# Tuning a nanobody against an octopus death domain-containing protein

The target is a death domain-containing protein from octopus, possibly a single domain of it: MRRTSDNHSDSDLELPTIDRASVISEKSLTLIAKHINSGLSVIRLGMMLNIPNTVVLHYLMSICGKYGLRDATEKEVHQLGTNLLIYWLRMKENSKPKEKASLLTTALAECSLEGIASVVLENYNNHTEITEEQFSRYQ

The starting nanobody (VHH) is: EVQLVESGGGLVQPGRSLTLSCAASGSTFSDNFDGWYRQAPGKQRELVAAIYWGATSSADSVKGRFTISRDNAKNSIYLQMNSLRPEDTALYYCARYDLESIWSVYWGQGTQVTVSS

Backbone model:
């Protein structure tokens, strides 16, 4: 464990590091989805990640059928995002961790979700776990 | 500027078919999520069929009976309704979501479908 006497805020391994292959996971994608609160943003994210249209429609019909996408509940929007991101992770199961991180952060930024993109990129670069508390900076 | 006008509704007997049409005007959106919704008296509006980039799907309550389609050259959306039941009685609306601009949704004013003996 490295220590410096000059700057205590950056001297310790206060947060455990993880394998970069573990930064983009079902757990972290579920957390990400909880912070995407617009169904239209979720659908656009799916488009930027090249999720097939039939898959997008499948999940959309299961959660937004009564009121339209604009009227979906917060939980329904989060579930749509979770379903799409986990599907995407399966699509990319043979991709290198760097490729997944790049695709995800680029797609998030293109959907005007730069705060979430920053959380992903920072944790990927630092080999750290994405946590719920990290999203509060962007609320 | 975007206007959606539904047509083709009416009074029909159970087991018969209808085709609803939705004509869009004002502007065209080639990559839209379009849908047909319905609202029965005293009930909440529900999505019955949707189309996105050529993929189509229908709600479980109408699966196998209702089919959405789109003709981009005519800027029109259709709902083929077969084997109609009294439960299908509702005001039917088309909707268009513009995913390429400001995430706008546009609604028609609806066309009544009444299925009765």
């Amino acid at each position: 464990m490295r220590r410096t006497s000059d700057n205590h805020s950056d001297s310790d391994l206060e947060l455990p590091t993880i394998d970069r292959a573990s930064v983009i996971s079902e757990k972290s994608l579920t957390l990400i989805a909880k912070h995407i609160n617009s169904g239209l943003s979720v659908i656009r994210l799916g488009m930027m990640l090249n999720i097939p249209n039939t898959v997008v429609l499948h999940y959309l019909m299961s959660i937004c059928g009564k009121y339209g996408l604009r009227d979906a509940t917060e939980k329904e929007v989060h579930q749509l995002g979770t379903n799409l991101l986990i599907y995407w992770l399966r699509m990319k199961e043979n991709s290198k961790p760097k490729e997944k991180a790049s695709l995800l952060t680029t797609a998030l930024a293109e959907c005007s979700l730069e705060g979430i993109a920053s959380v992903v990129l920072e944790n990927y670069n630092n080999h750290t776990e994405i946590t719920e508390e990290q999203f509060s900076r962007y609320q | 500027e975007v206007q959606l006008v539904e047509s083709g509704g009416g009074l029909v007997q159970p087991g018969r078919s209808l085709t609803l049409s939705c004509a869009a005007s004002g502007s065209t959106f080639s990559d839209n999520f379009d849908g047909w919704y319905r609202q029965a008296p005293g009930k909440q509006r529900e999505l019955v069929a949707a189309i996105y980039w050529g993929a189509t799907s229908s709600a479980d309550s109408v699966k196998g009976r209702f089919t959405i389609s789109r003709d981009n050259a005519k800027n029109s959306i259709y709902l083929q309704m077969n084997s109609l039941r009294p439960e299908d009685t509702a005001l039917y609306y088309c909707a268009r979501y513009d995913l390429e601009s400001i995430w706008s949704v546009y609604w028609g004013q609806g066309t009544q479908v009444t299925v009765s003996s």

The site is a largely hydrophobic helical surface, including target I43, V56, L57, L60 and M61, with a loop beside it around G68 to T73. Initially, binder F33 in CDR1 and Y52 in CDR2 sit around target L57, while binder L99 and W103 in CDR3 cover target L40, I43 and R44. Framework residues Y37, R45 and L47 meet the helix end and the loop.

All structures and binding effects here are computed, not measured. Numbering runs sequentially along each chain rather than following an antibody scheme. Each mutation is made on the best design so far, called the reference, and compared with it.

## Round 1: A50W

A50W, in CDR2, ranks worse. The alanine only grazes target L57 and M61, and the variant cannot be placed reliably on the target. Tryptophan is probably too large for the gap beside this helix.

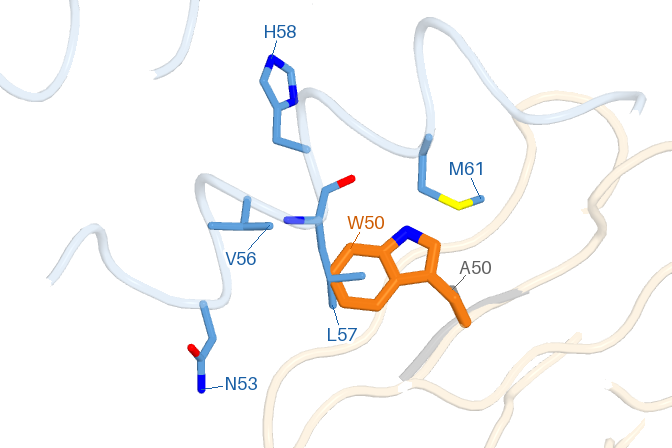
A50W is overlaid on the reference pose near target L57, H58 and M61, with the old side chain gray, the new one orange and target residues blue. Dashes in these pictures mark polar contacts in a single prediction; only those that persist from model to model count as bonds in the text.

## Round 2: F33E

Computed binding goes down with F33E in CDR1. The phenylalanine rests against target L57 and L60, whereas the glutamate variant finds no convincing pose. Burying a carboxylate against leucines would cost its hydration without supplying a partner charge, a likely reason for the loss.

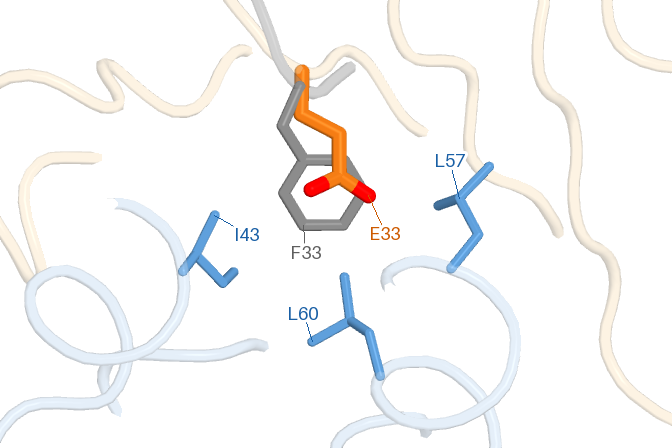
F33E is laid onto the reference pose beside target I43, L57 and L60.

## Round 3: F33W

F33W is predicted to weaken binding. Tryptophan retains the aromatic character that phenylalanine offers target L57 and L60, yet the binder's placement becomes uncertain. This suggests that ring size and shape matter too.

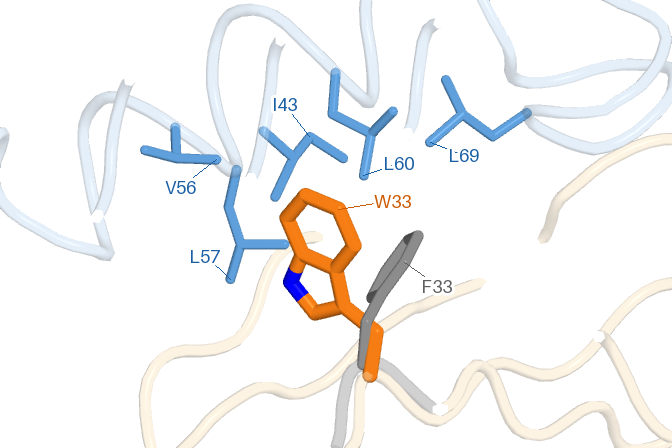
F33W appears on the reference pose among target I43, V56, L57, L60 and L69.

## Round 4: I51Y

With I51Y in CDR2, the modelled interface deteriorates. The isoleucine has only marginal contact with target L57, and the variant gives no dependable pose. This position usually faces into a nanobody's core, so tyrosine may disturb the support for CDR2. The starting design remains the reference.

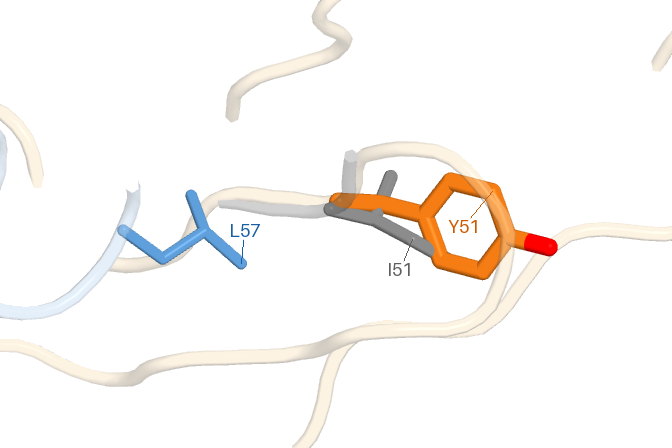
I51Y is superimposed on the reference pose next to target L57.

## Round 5: I102P

I102P, in CDR3, ranks better and becomes the reference. Neither residue holds a steady target contact in this comparison, and binder L47 loses its packing against target G65, so contacts do not explain the gain. Proline restricts the backbone and may favor a useful CDR3 conformation.

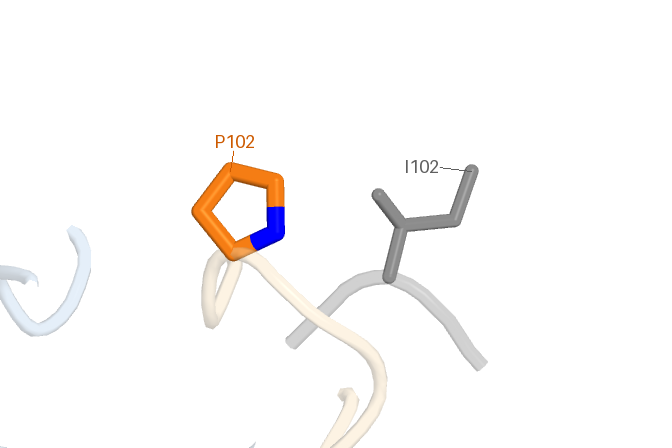
I102P is shown with the old binder laid onto the new pose and no target residue near enough to draw.

## Round 6: L99H

L99H, also in CDR3, ranks far worse. In the reference, the leucine lies against target I43 while its backbone hydrogen-bonds to those of target G39 and L40. No trustworthy pose emerges with histidine. A flat, polar ring may fit I43 poorly and unsettle the backbone pairing as well.

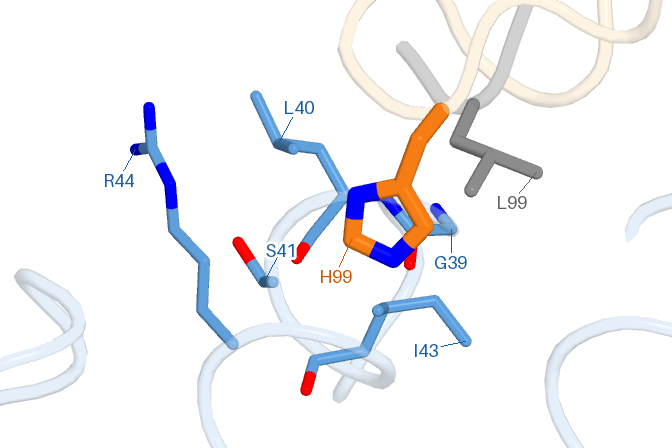
L99H is overlaid on the reference pose near target G39, L40, I43 and R44.

## Round 7: Y97S

Computed binding drops steeply with Y97S in CDR3. The tyrosine covers target C64 near the helix end, and the serine variant has no well-defined placement. Serine keeps a hydroxyl but lacks the ring's reach and surface, which probably support the interface or the loop itself.

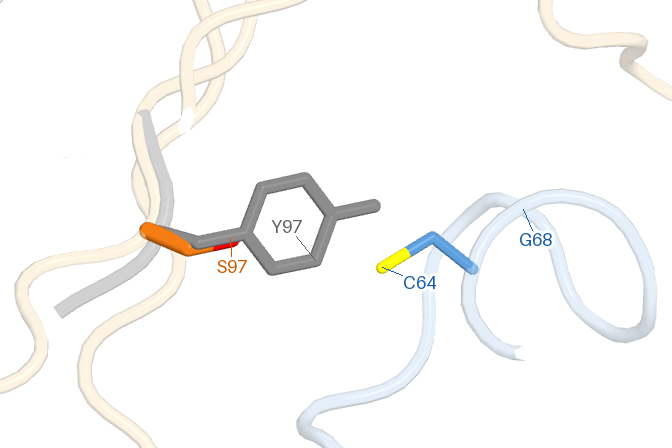
Y97S is placed on the reference pose alongside target C64 and G68.

## Round 8: F33Y

F33Y is predicted to be severely damaging. In the current reference, the phenylalanine contacts target C64 as well as L57 and L60. Adding just a hydroxyl leaves the pose unresolved, plausibly because this nonpolar patch offers it neither room nor a good hydrogen-bond partner.

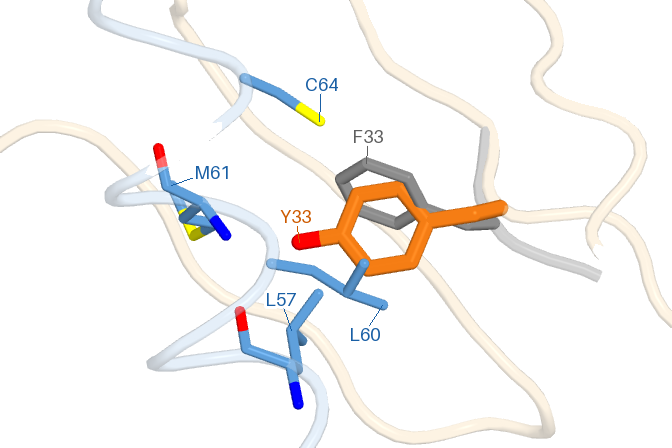
F33Y is laid onto the reference pose with target L57, L60, M61 and C64.

## Round 9: L99S

The modelled interface deteriorates sharply with L99S. Serine could in principle keep leucine's backbone hydrogen bonds to target G39 and L40, but the variant is not docked with any certainty. Together with L99H, this suggests that hydrophobic contact with target I43 holds the segment in place.

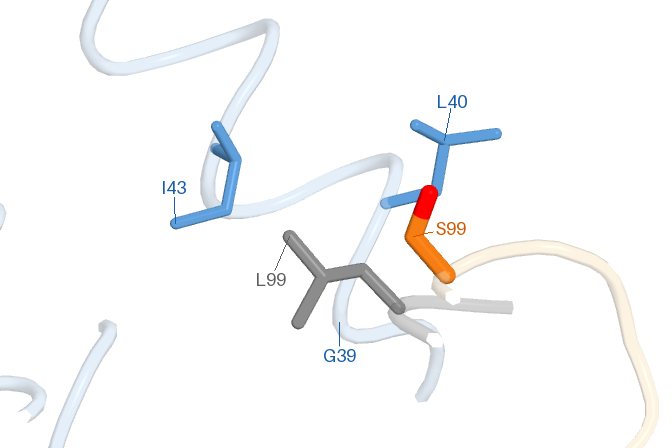
L99S is superimposed on the reference pose by target G39, L40 and I43.

## Round 10: Y52L

Y52L, in CDR2, is predicted to strengthen binding and joins I102P in the reference. Tyrosine reaches target I43, N53, V56 and L57, while leucine settles against V56 alone. A compact aliphatic side chain may fit this helical surface more comfortably, although the narrower contact does not itself explain the improvement.

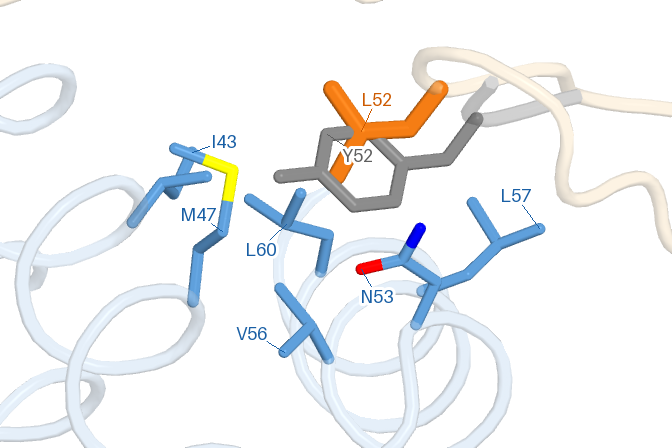
Y52L is shown among target I43, M47, N53, V56, L57 and L60.

## Round 11: W103N

W103N, in CDR3, ranks worse. By now the tryptophan sits differently than at the start, nestled among target G39, L60, I63, A72, V77 and L80, with a backbone hydrogen bond to A72. Asparagine keeps no persistent contact, presumably being too small and polar for this hydrophobic pocket.

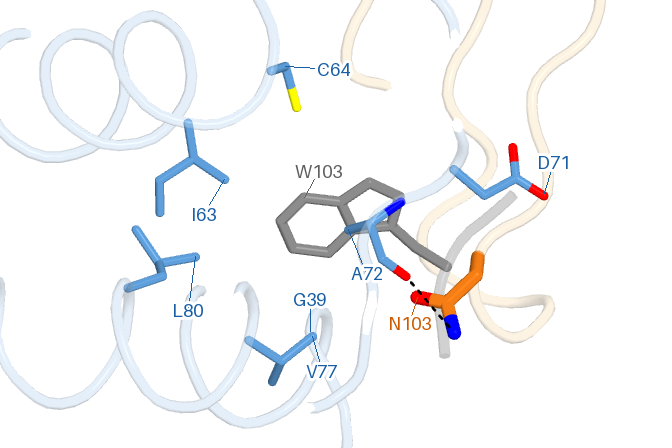
W103N is shown with target G39, I63, A72, V77 and L80.

## Round 12: P102H

Computed binding goes down with P102H. Proline brushes target A72, T73 and E74, but histidine makes no lasting contact and the pose shifts. Packing is lost between binder R45 and target L69, binder Y97 and target C64, and binder W103 and target A72. These scattered losses fit the idea that proline shapes CDR3, and it stays in the reference.

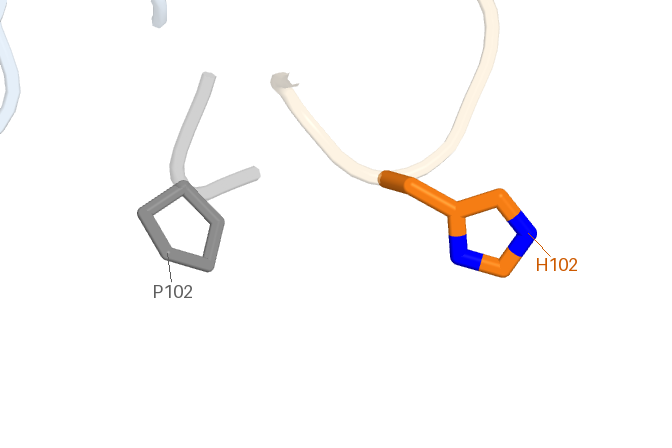
P102H is shown with the old binder on the new pose and no target residue within drawing distance.

## Round 13: F33I

F33I ranks far worse. Phenylalanine's packing against target L57, L60 and C64 gives way to glancing contact with I43, L57 and L60, and the binder moves. Its L52 and W103 gain contacts with target N53 and R70, respectively. However, binder Y37 loses its hydrogen bond to the target C64 backbone, and binder R45 and A50 lose packing with target L69 and M61. Hydrophobicity alone seems insufficient, as a short, branched side chain cannot reproduce the flat ring.

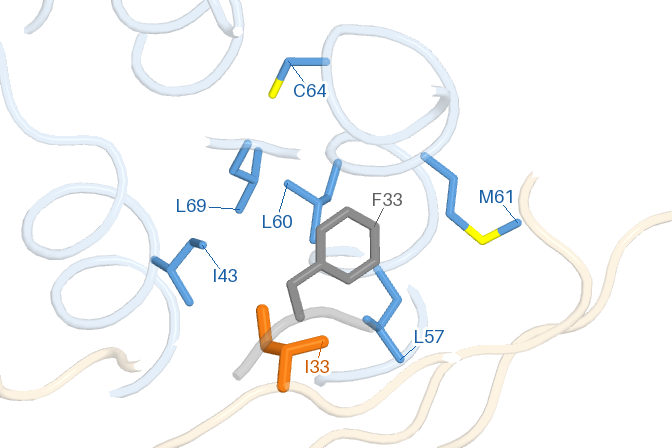
F33I appears beside target I43, L57, L60, M61, C64 and L69.

## Round 14: E100N

The modelled interface improves with E100N in CDR3, and the mutation is carried forward. Both residues only skim target S38 and L40. Elsewhere, binder V105 gains packing with target L69, while binder S57 loses it with target M61. Removing a charge near a leucine may help, but the local contacts show no clear cause.

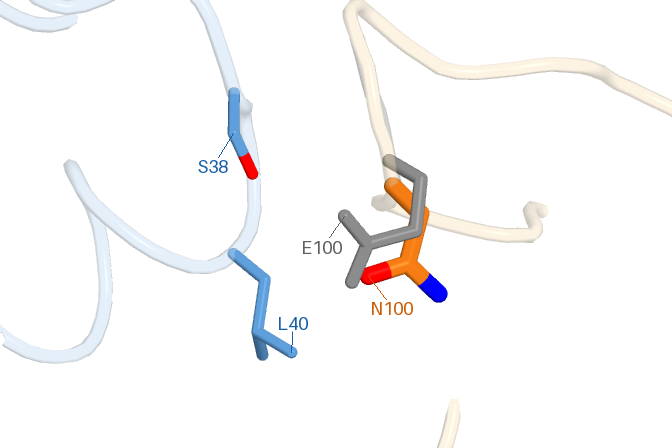
E100N is shown next to target S38 and L40.

## Round 15: S58Y

S58Y, in CDR2, is predicted to weaken binding greatly. Tyrosine, like serine, makes only faint contact with target M61. Binder S57 regains its packing there, but binder Y37 loses both its hydrogen bond to target C64 and its contact with target L69. The backbone bond from binder L99 to target G39 also goes. The added bulk may strain distant anchors while contributing little locally.

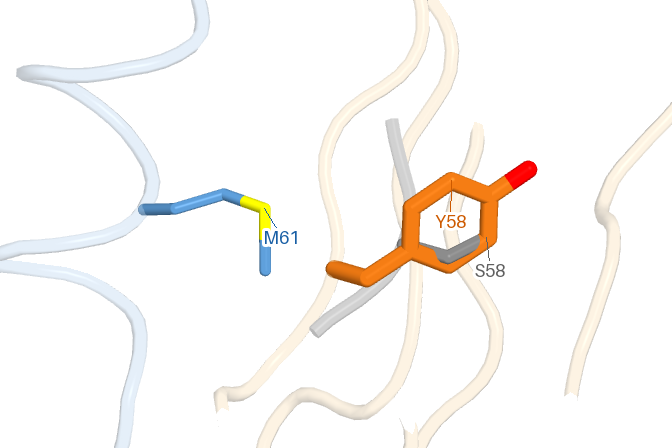
S58Y is shown beside target M61.

## The final design

The best design is Y52L/E100N/I102P: EVQLVESGGGLVQPGRSLTLSCAASGSTFSDNFDGWYRQAPGKQRELVAAILWGATSSADSVKGRFTISRDNAKNSIYLQMNSLRPEDTALYYCARYDLNSPWSVYWGQGTQVTVSS

It ranks far better than the start, and its predicted interface is moderately confident. In this model, binder P102 lies against target A72, T73 and E74 and forms a backbone hydrogen bond with target G39.

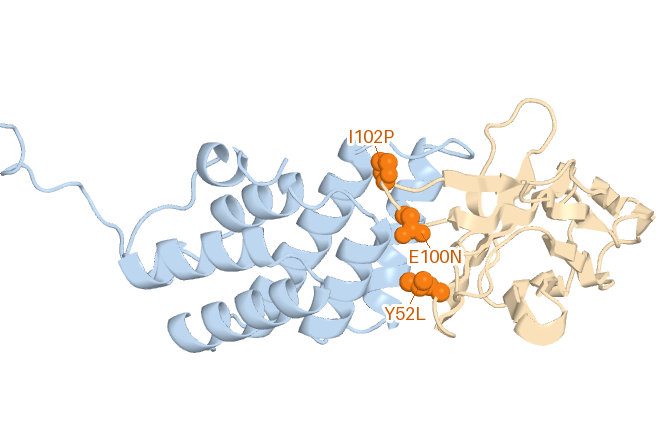
The final complex has the target in pale blue and the binder in pale orange, with the Y52L/E100N/I102P side chains as orange spheres.

## What this target wants from a binder

The predictions favor closely fitted hydrophobic anchors. Binder position 33 prefers phenylalanine against target L57, L60 and C64, over glutamate, tryptophan, tyrosine or isoleucine. In CDR3, they favor Y97 over target C64, L99 against target I43, and W103 in the pocket lined by target L60, I63, V77 and L80.

The modelled hydrogen bonds mostly involve the target's backbone, at G39, L40, C64 and A72. Binder framework residues Y37, R45, Y93 and W107 also surround target L69, although no mutation tests them directly.

Around the anchors, computed binding benefits from leucine at binder position 52, neutral asparagine at 100 and rigid proline at 102. The predictions argue against large aromatics at 50, 51 and 58, and against smaller or more polar replacements at 97, 99 and 103. A position that scarcely meets the target does not necessarily have room for a bigger side chain.